# Mutating a nanobody against a DUF3768 protein, one residue at a time

The target was a DUF3768 domain-containing protein from Alphaproteobacteria.

Target sequence: MISETLTRAEQIARLNDRARQGLDRTALVNFTRACLAEFCSDDTPSGLLAQAEMMKAMRQHAFVNDAHGERDFGQMTFHDTPVWFKIDYYDIDLEYGSEDPADASITRRVITIMLPSDY

Starting nanobody, numbered sequentially along the chain: QVQLVESGGGMVQPGGSLRLSCAASGFPFPVRIMAWVRRAPGKGPEWVSTISVNGGSTYYADSVKGRFTISRDNAKNTLYLQMNSLKPEDTALYYCARGYSSVGALTVNGLAYWGQGTQVTVSS

The two are predicted to dock like this:
């Protein structure tokens, strides 16, 4: 690339892509209680499969309408039901928000997979 | 179509007060951390204050603690900054800023800017 630099939004979005795709070993992925209750029974194999399938859908998600260009929020459909995900940026100790989400060395990403009602 | 429109700036004498407003549209304001950033003449941006999504936690730069109060009205998609006991060093262009996530950001690099800002000038 000649004479192009990444925007701050795209710098953040690329780090979000890595986290969403399982390439960031410091990232955390959580499911809300409502999301688990909707698709996952207790500890049965079908519930664990549903979680794995939702994570796969998130990894494969195509951002169509990303108003801020940060790829930090996605809306999917899973078994004909809306399922959303968002990425939040914490400091390494998970105490406060990151001082610079574009700096992976000081940022820990937390992904939440949820129902629209959780948002 | 994301917009942040600041207003309420003006000229005031030292010791005076102003209340800034920021009208937000085009994004889900109630689920975003919001903040104020200022840029004094000839200086880089400085973080001023941050407020949590529900307004329950507020944070201030040391230079403004006890004088400024951040607040929000999620029903009106509006962010506020009440500025009391103004000093000449508070002279700056004040920007409303959106957080990148729902978690509080206490630095300029943790925030985004979208508006043109509103000028605050404190002089005798």
């Amino acid at each position: 690339m000649i004479s192009e630099t990444l925007t701050r939004a795209e710098q953040i979005a690329r780090l979000n892509d890595r986290a969403r795709q399982g390439l960031d070993r410091t990232a955390l992925v959580n499911f809300t209680r409502a999301c688990l209750a909707e698709f996952c029974s207790d500890d049965t194999p079908s519930g664990l499969l549903a979680q794995a399938e939702m994570m796969k859908a998130m990894r494969q998600h195509a951002f169509v309408n990303d108003a801020h260009g940060e790829r930090d929020f996605g809306q999917m459909t899973f078994h004909d039901t809306p399922v959303w995900f968002k990425i939040d940026y914490y400091d390494i100790d998970l105490e406060y928000g990151s001082e610079d989400p574009a700096d992976a060395s000081i940022t820990r990403r937390v992904i939440t997979i949820m129902l629209p009602s959780d948002y | 179509q994301v917009q942040l429109v600041e207003s309420g700036g003006g000229m005031v004498q030292p010791g005076g007060s102003l209340r800034l407003s920021c009208a937000a549209s085009g994004f889900p304001f109630p689920v975003r951390i919001m903040a104020w950033v200022r840029r004094a003449p000839g200086k880089g941006p400085e973080w001023v204050s941050t407020i949590s999504v529900n307004g329950g936690s507020t944070y201030y730069a040391d230079s403004v603690k006890g004088r400024f109060t951040i607040s929000r009205d999620n029903a009106k998609n509006t962010l506020y900054l009440q500025m009391n006991s103004l000093k000449p060093e508070d002279t700056a262009l004040y920007y409303c800023a959106r957080g990148y996530s729902s978690v509080g950001a206490l630095t300029v690099n943790g925030l985004a800017y979208w508006g043109q800002g509103t000028q605050v000038t404190v002089s005798s």

Every structure and binding outcome here was computed, not measured.

## 1. Tyr100Leu

The first candidate replaced Tyr100, in the nanobody's CDR3 loop, with leucine. The starting design, which served as the initial template, could not be placed reliably on the target, so the tyrosine had no known partners.

With Tyr100Leu, affinity was predicted to decrease, and the template was retained. Leucine gave up an aromatic ring and a hydroxyl, but this candidate had no trustworthy pose to show whether either mattered.

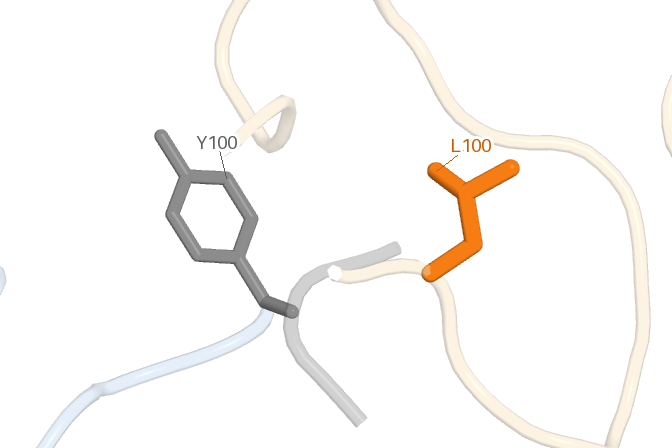
Tyr100Leu with the old binder laid onto the new pose, old side chain gray and new orange; target residues, blue in close-ups, are too distant to appear here. Here and below, any dashes link polar atoms that lie close in one sampled model; the description keeps to bonds found in a majority of the models.

## 2. Thr107Asn

Further along CDR3, Thr107, whose contacts were likewise unknown, became asparagine.

The Thr107Asn variant was dropped as a weaker predicted binder. It traded a branched, hydroxyl-bearing side chain for an amide, but its placement was too uncertain to explain the loss.

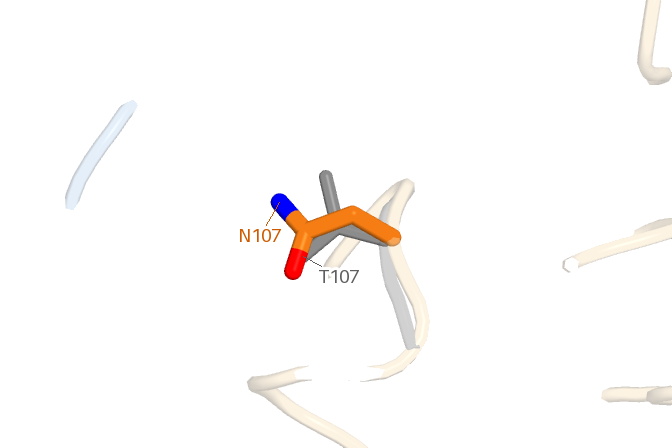
Thr107Asn with the old binder laid onto the new pose and no target residue near enough to draw.

## 3. Asn109Asp

This mutation turned the neutral amide of CDR3's Asn109, which had no assignable partner, into a similarly sized carboxylate.

In the model, Asn109Asp appeared to leave the nanobody worse at binding, and it was set aside. A negative charge may have been unwelcome, though no dependable pose supported that guess.

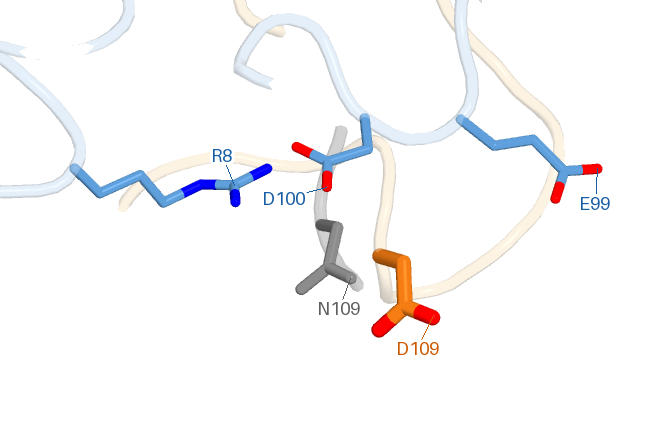
Asn109Asp with target residues Arg8, Glu99 and Asp100.

## 4. Asn109Gln

Glutamine kept the amide of the template's Asn109 and extended its reach by a methylene group.

With Asn109Gln, affinity was expected to fall, so asparagine stayed. Preserving the chemical group was apparently not enough, but the unsettled complex offered no structural reason.

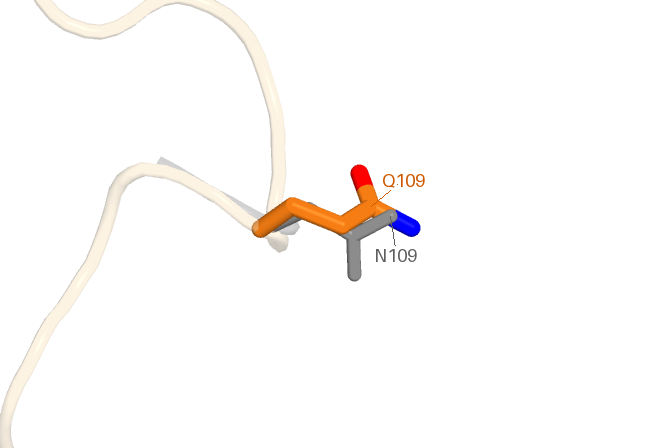
Asn109Gln with the old binder overlaid on the new pose and no target residue in drawing range.

## 5. Arg98Tyr

At the base of CDR3, positively charged Arg98, its partners undetermined, gave way to a neutral, aromatic tyrosine.

The Arg98Tyr variant was discarded, with poorer computed binding. It found no convincing position on the target, leaving open whether the lost charge or the new ring was responsible.

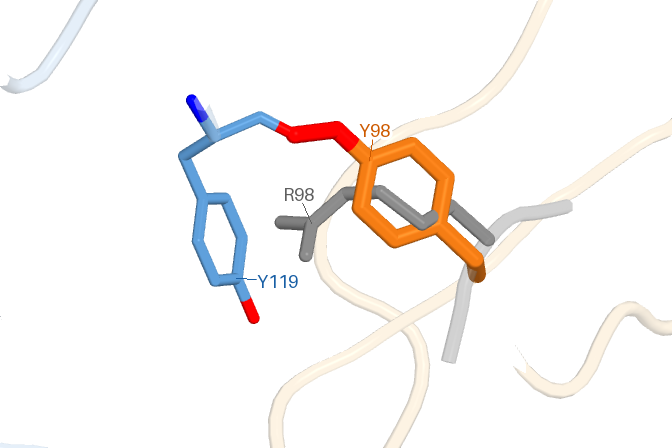
Arg98Tyr and target Tyr119, with the old binder laid onto the new pose.

## 6. Ser102Lys

Ser102, a small polar CDR3 residue with no established contacts, became a long, positively charged lysine.

In the model, Ser102Lys appeared to weaken binding, and the template stood. The binding geometry remained unresolved, so the effects of size and charge could not be separated.

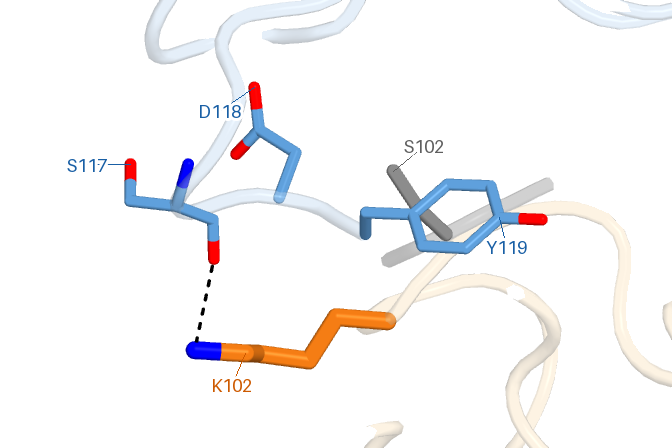
Ser102Lys and target Ser117, Asp118 and Tyr119, with the old binder laid onto the new pose.

## 7. Tyr100Ile

This candidate exchanged the nanobody's Tyr100, still without defined partners, for a beta-branched isoleucine.

With Tyr100Ile, predicted affinity decreased, and tyrosine was kept. No reliable pose emerged. Since leucine had also lost ground, the position may have needed something beyond hydrophobicity, such as the ring or its hydroxyl.

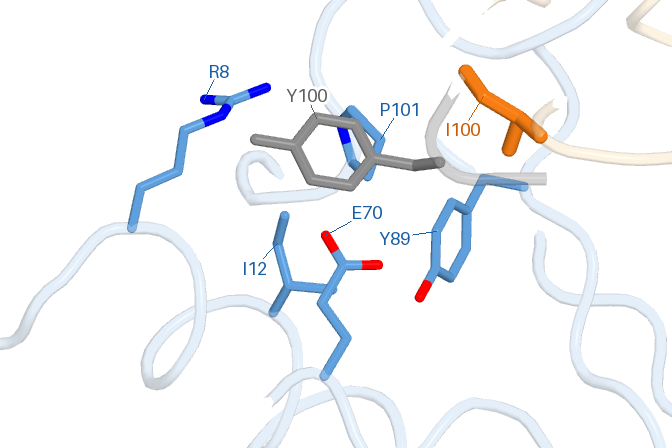
Tyr100Ile with target residues Arg8, Ile12, Glu70, Tyr89 and Pro101.

## 8. Gly104Val

In the middle of CDR3, Gly104 became valine. The glycine had no side chain, and any backbone contacts were unknown.

The Gly104Val variant was a keeper, predicted to bind far better, and became the template. The nanobody now adopted a credible pose. Val104 rested against target Tyr96 and formed a backbone-to-backbone hydrogen bond with target Gly97.

Valine probably helped by offering a nonpolar surface to the tyrosine ring. It also allows fewer backbone conformations than glycine, which may have held the loop in a shape suited to that hydrogen bond.

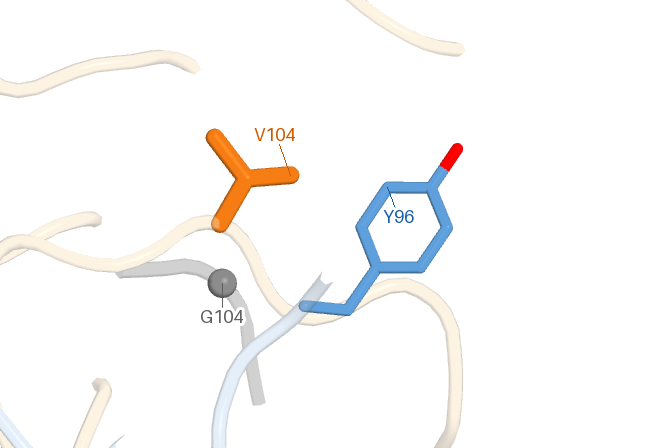
Gly104Val with target residue Tyr96.

## 9. Val103Trp

Next door, Val103 was replaced with tryptophan. In the new template, this valine nestled among target Asp88, Tyr90, Tyr96 and Gly97.

In the model, Val103Trp appeared to leave the nanobody far worse at binding, and it was rejected. The well-defined pose disappeared. Although nearby tyrosines can make good partners for an aromatic ring, the indole was probably too large for the space valine occupied.

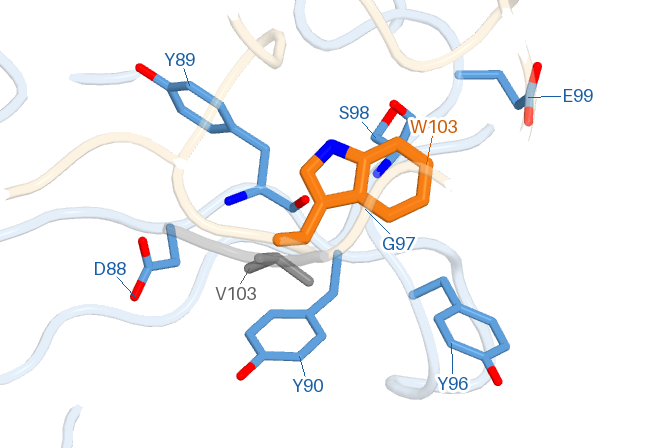
The Val103Trp variant laid onto the earlier design's pose, with target residues including Asp88, Tyr90, Tyr96 and Gly97.

## 10. Asn109Arg

The nanobody's Asn109, which now lay against target Glu99 and hydrogen-bonded to it, became arginine.

With Asn109Arg, affinity was expected to stay about the same, so the template did not change. Arginine still touched Glu99, but without the hydrogen bond or a salt bridge. Elsewhere, the nanobody's Pro28 and Pro30 gained contact with target Tyr119, and its Val31 with target Lys86. These changes may have offset each other; placing opposite charges together did not guarantee a benefit.

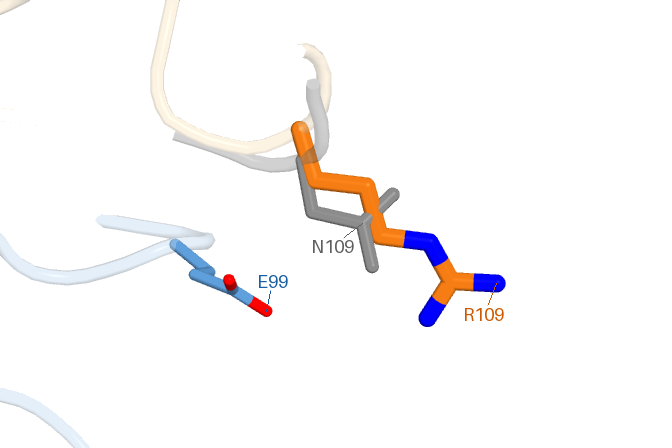
Asn109Arg with target residue Glu99.

## 11. Val53Gln

In CDR2, Val53 leaned against Tyr119, the target's C-terminal residue. This candidate substituted glutamine.

The Val53Gln variant was dropped, with much weaker predicted binding. It could no longer be positioned with confidence. A compact, nonpolar side chain plausibly suited the tyrosine better than a longer, flexible amide that needed hydrogen-bond partners.

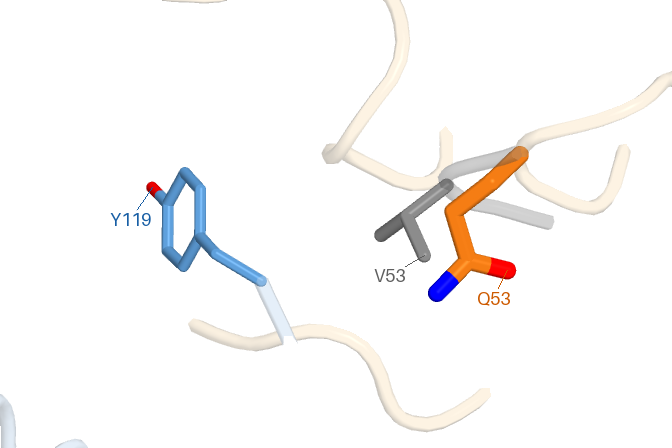
Val53Gln with target residue Tyr119.

## 12. Thr107Val

The nanobody's Thr107 hydrogen-bonded to target Glu99. Mutating it to valine preserved the shape while replacing the hydroxyl with a methyl group.

In the model, Thr107Val appeared to weaken binding severely, so threonine remained. The candidate had no dependable pose. Because the two side chains are so similar in size, the likeliest cause was the loss of a hydrogen-bond donor beside the glutamate.

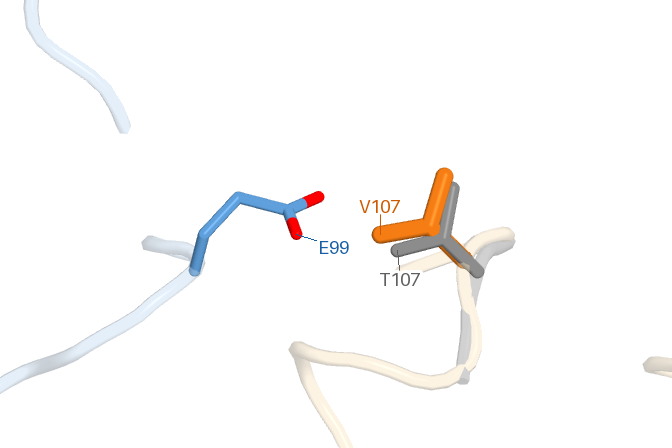
The Thr107Val variant laid onto the earlier design's pose, with target Glu99.

## 13. Asn109Ile

Here Asn109, also a hydrogen-bond partner of target Glu99, became isoleucine.

With Asn109Ile, computed affinity fell sharply, and the mutation was abandoned. The complex lost its clear arrangement. Arginine had been tolerated without the hydrogen bond, so losing that bond was an incomplete explanation. More likely, a branched hydrocarbon sat poorly beside the carboxylate or distorted the loop.

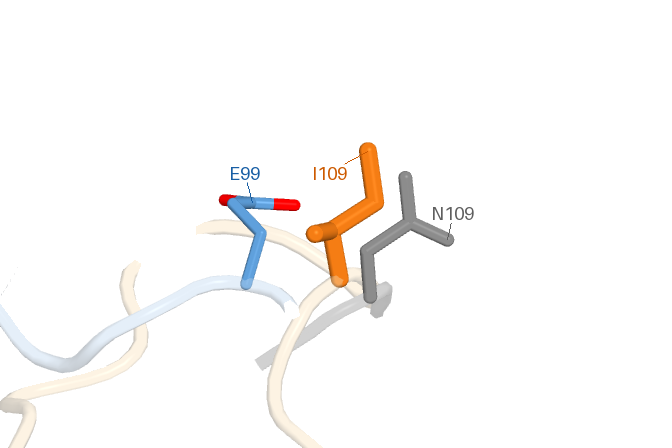
The Asn109Ile variant laid onto the earlier design's pose, with target Glu99.

## 14. Val31Ile

In CDR1, Val31 touched target Tyr119. Isoleucine enlarged it by one carbon while keeping it branched and nonpolar.

The Val31Ile variant was kept for its better predicted binding, joining Gly104Val in the template. Ile31 retained the Tyr119 contact and also reached target Phe73 and Lys86, while the nanobody's Pro28 and Pro30 settled against Tyr119.

The extra carbon probably improved the fit against this aromatic patch. Similar proline and Lys86 contacts had appeared with Asn109Arg without a net gain, which tentatively pointed to Phe73 as the useful addition.

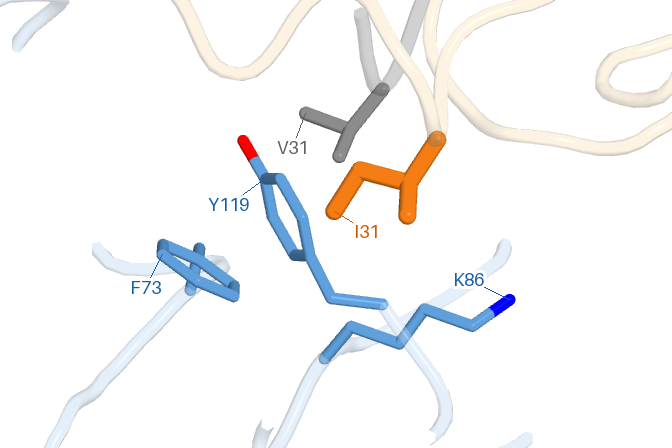
Val31Ile with target residues Phe73, Lys86 and Tyr119.

## 15. Gly26Pro

Gly26, at the start of CDR1, only grazed target Ala67 and His68. It was changed to proline, whose ring restricts the backbone.

In the model, Gly26Pro appeared to leave the nanobody better at binding, and it entered the template. Pro26 itself made no lasting contact with the target, but its neighbours shifted. The nanobody's Phe29 gained packing against target Phe73 and Tyr119, and its Pro30 met target Asp72. Meanwhile, its Pro28 let go of Phe73 and Tyr119, and its Ile31 of Phe73.

The benefit therefore seemed indirect: a stiffer loop may have presented Phe29 to the target's aromatic rings.

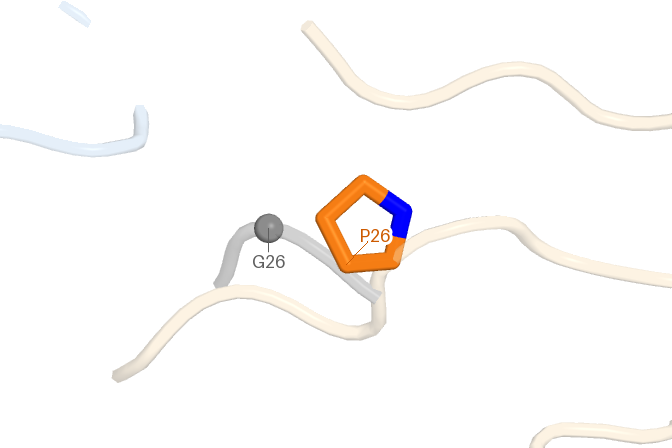
Gly26Pro, with no target residue close enough to be drawn.

## 16. Val103Thr

Back in CDR3, Val103 still sat among target Asp88, Tyr90, Tyr96 and Gly97. Threonine swapped one of its methyl groups for a hydroxyl.

With Val103Thr, predicted affinity dropped steeply, and valine stayed. Thr103 kept its contacts with Asp88, Tyr90 and Gly97, touched target Tyr89 and hydrogen-bonded to that residue's backbone, but lost Tyr96. The new bond apparently could not repay the lost packing and the cost of stripping water from a hydroxyl.

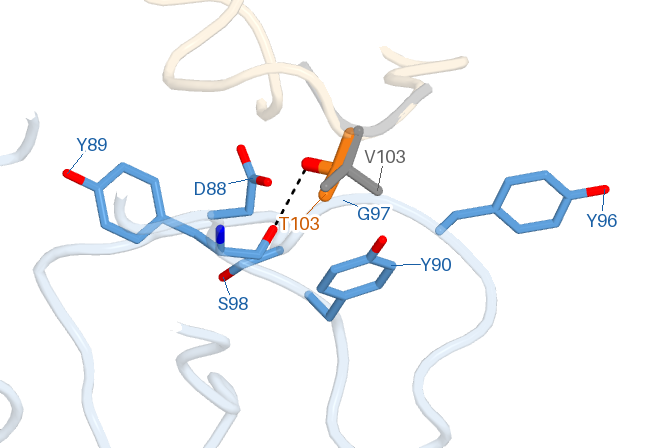
Val103Thr with target residues Asp88, Tyr89, Tyr90, Tyr96, Gly97 and Ser98.

## 17. Val103Phe

Phenylalanine replaced the same valine, bringing a nonpolar ring to the site lined by target Tyr90 and Tyr96.

The Val103Phe variant was discarded, with far poorer modelled binding. Like the tryptophan candidate, it had no reliable placement. Together, the three substitutions suggested that this site selected for both small size and nonpolar character.

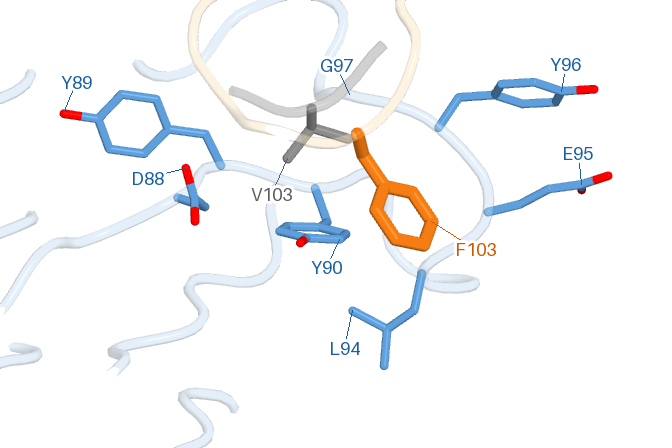
Val103Phe with target residues including Asp88, Tyr90, Tyr96 and Gly97.

## 18. Arg32Gln

In CDR1, Arg32 formed salt bridges with target Glu70 and Asp72, and both rested on and hydrogen-bonded to target His68. Glutamine made the side chain shorter and neutral.

In the model, Arg32Gln appeared to leave the nanobody much worse at binding, so arginine was retained. No convincing pose survived. Glutamine can donate hydrogen bonds, but it probably lacked the charge and reach that this acidic loop called for.

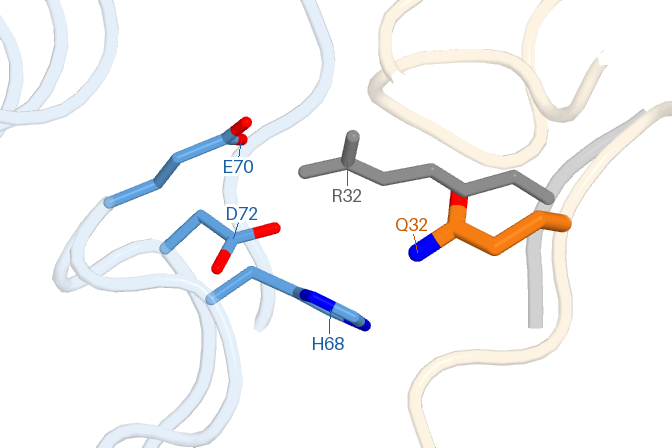
Arg32Gln with target residues His68, Glu70 and Asp72.

## The best design and what the target favored

The best design was candidate 15, carrying Gly26Pro, Val31Ile and Gly104Val. It was predicted to bind far better than the start, although confidence in its interface was only moderate.

Final sequence: QVQLVESGGGMVQPGGSLRLSCAASPFPFPIRIMAWVRRAPGKGPEWVSTISVNGGSTYYADSVKGRFTISRDNAKNTLYLQMNSLKPEDTALYYCARGYSSVVALTVNGLAYWGQGTQVTVSS

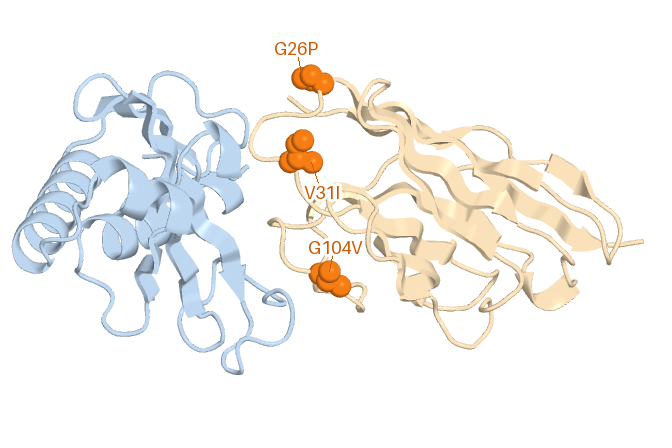
The whole final complex, with the target pale blue, the nanobody pale orange and the side chains that differ from the start as orange spheres.

In CDR3, the predictions favored compact, nonpolar side chains at positions 103 and 104, which joined Leu106 against target Tyr96. Beside target Glu99, they favored a hydroxyl at nanobody position 107 and asparagine or arginine at 109, where the final model showed packing alone.

Elsewhere in that loop, Tyr100 hydrogen-bonded to target Arg8 and lay against target Ile12, Tyr89 and Pro101. The nanobody's Ser101 hydrogen-bonded to the backbone of target Tyr89, its Ser102 to target Lys86 and Asp88, and its Arg98 to target His68. These contacts argued for keeping all four, though positions 98, 100 and 102 were varied only before a clear pose existed, and 101 never was.

In CDR1, the predictions favored a long, positive side chain at position 32, facing target Glu70 and Asp72, along with proline at 26 and isoleucine at 31. Ile31 ended with just a backbone hydrogen bond to target Tyr119, while the nanobody's Phe29 covered target Phe73, Trp84 and Tyr119. In CDR2, valine was strongly preferred to glutamine at position 53.

The changes to avoid, judged by the largest predicted losses, were bulk or polarity at 103, hydrocarbon side chains at 107 or 109, a long polar group at 53, and loss of the charge at 32.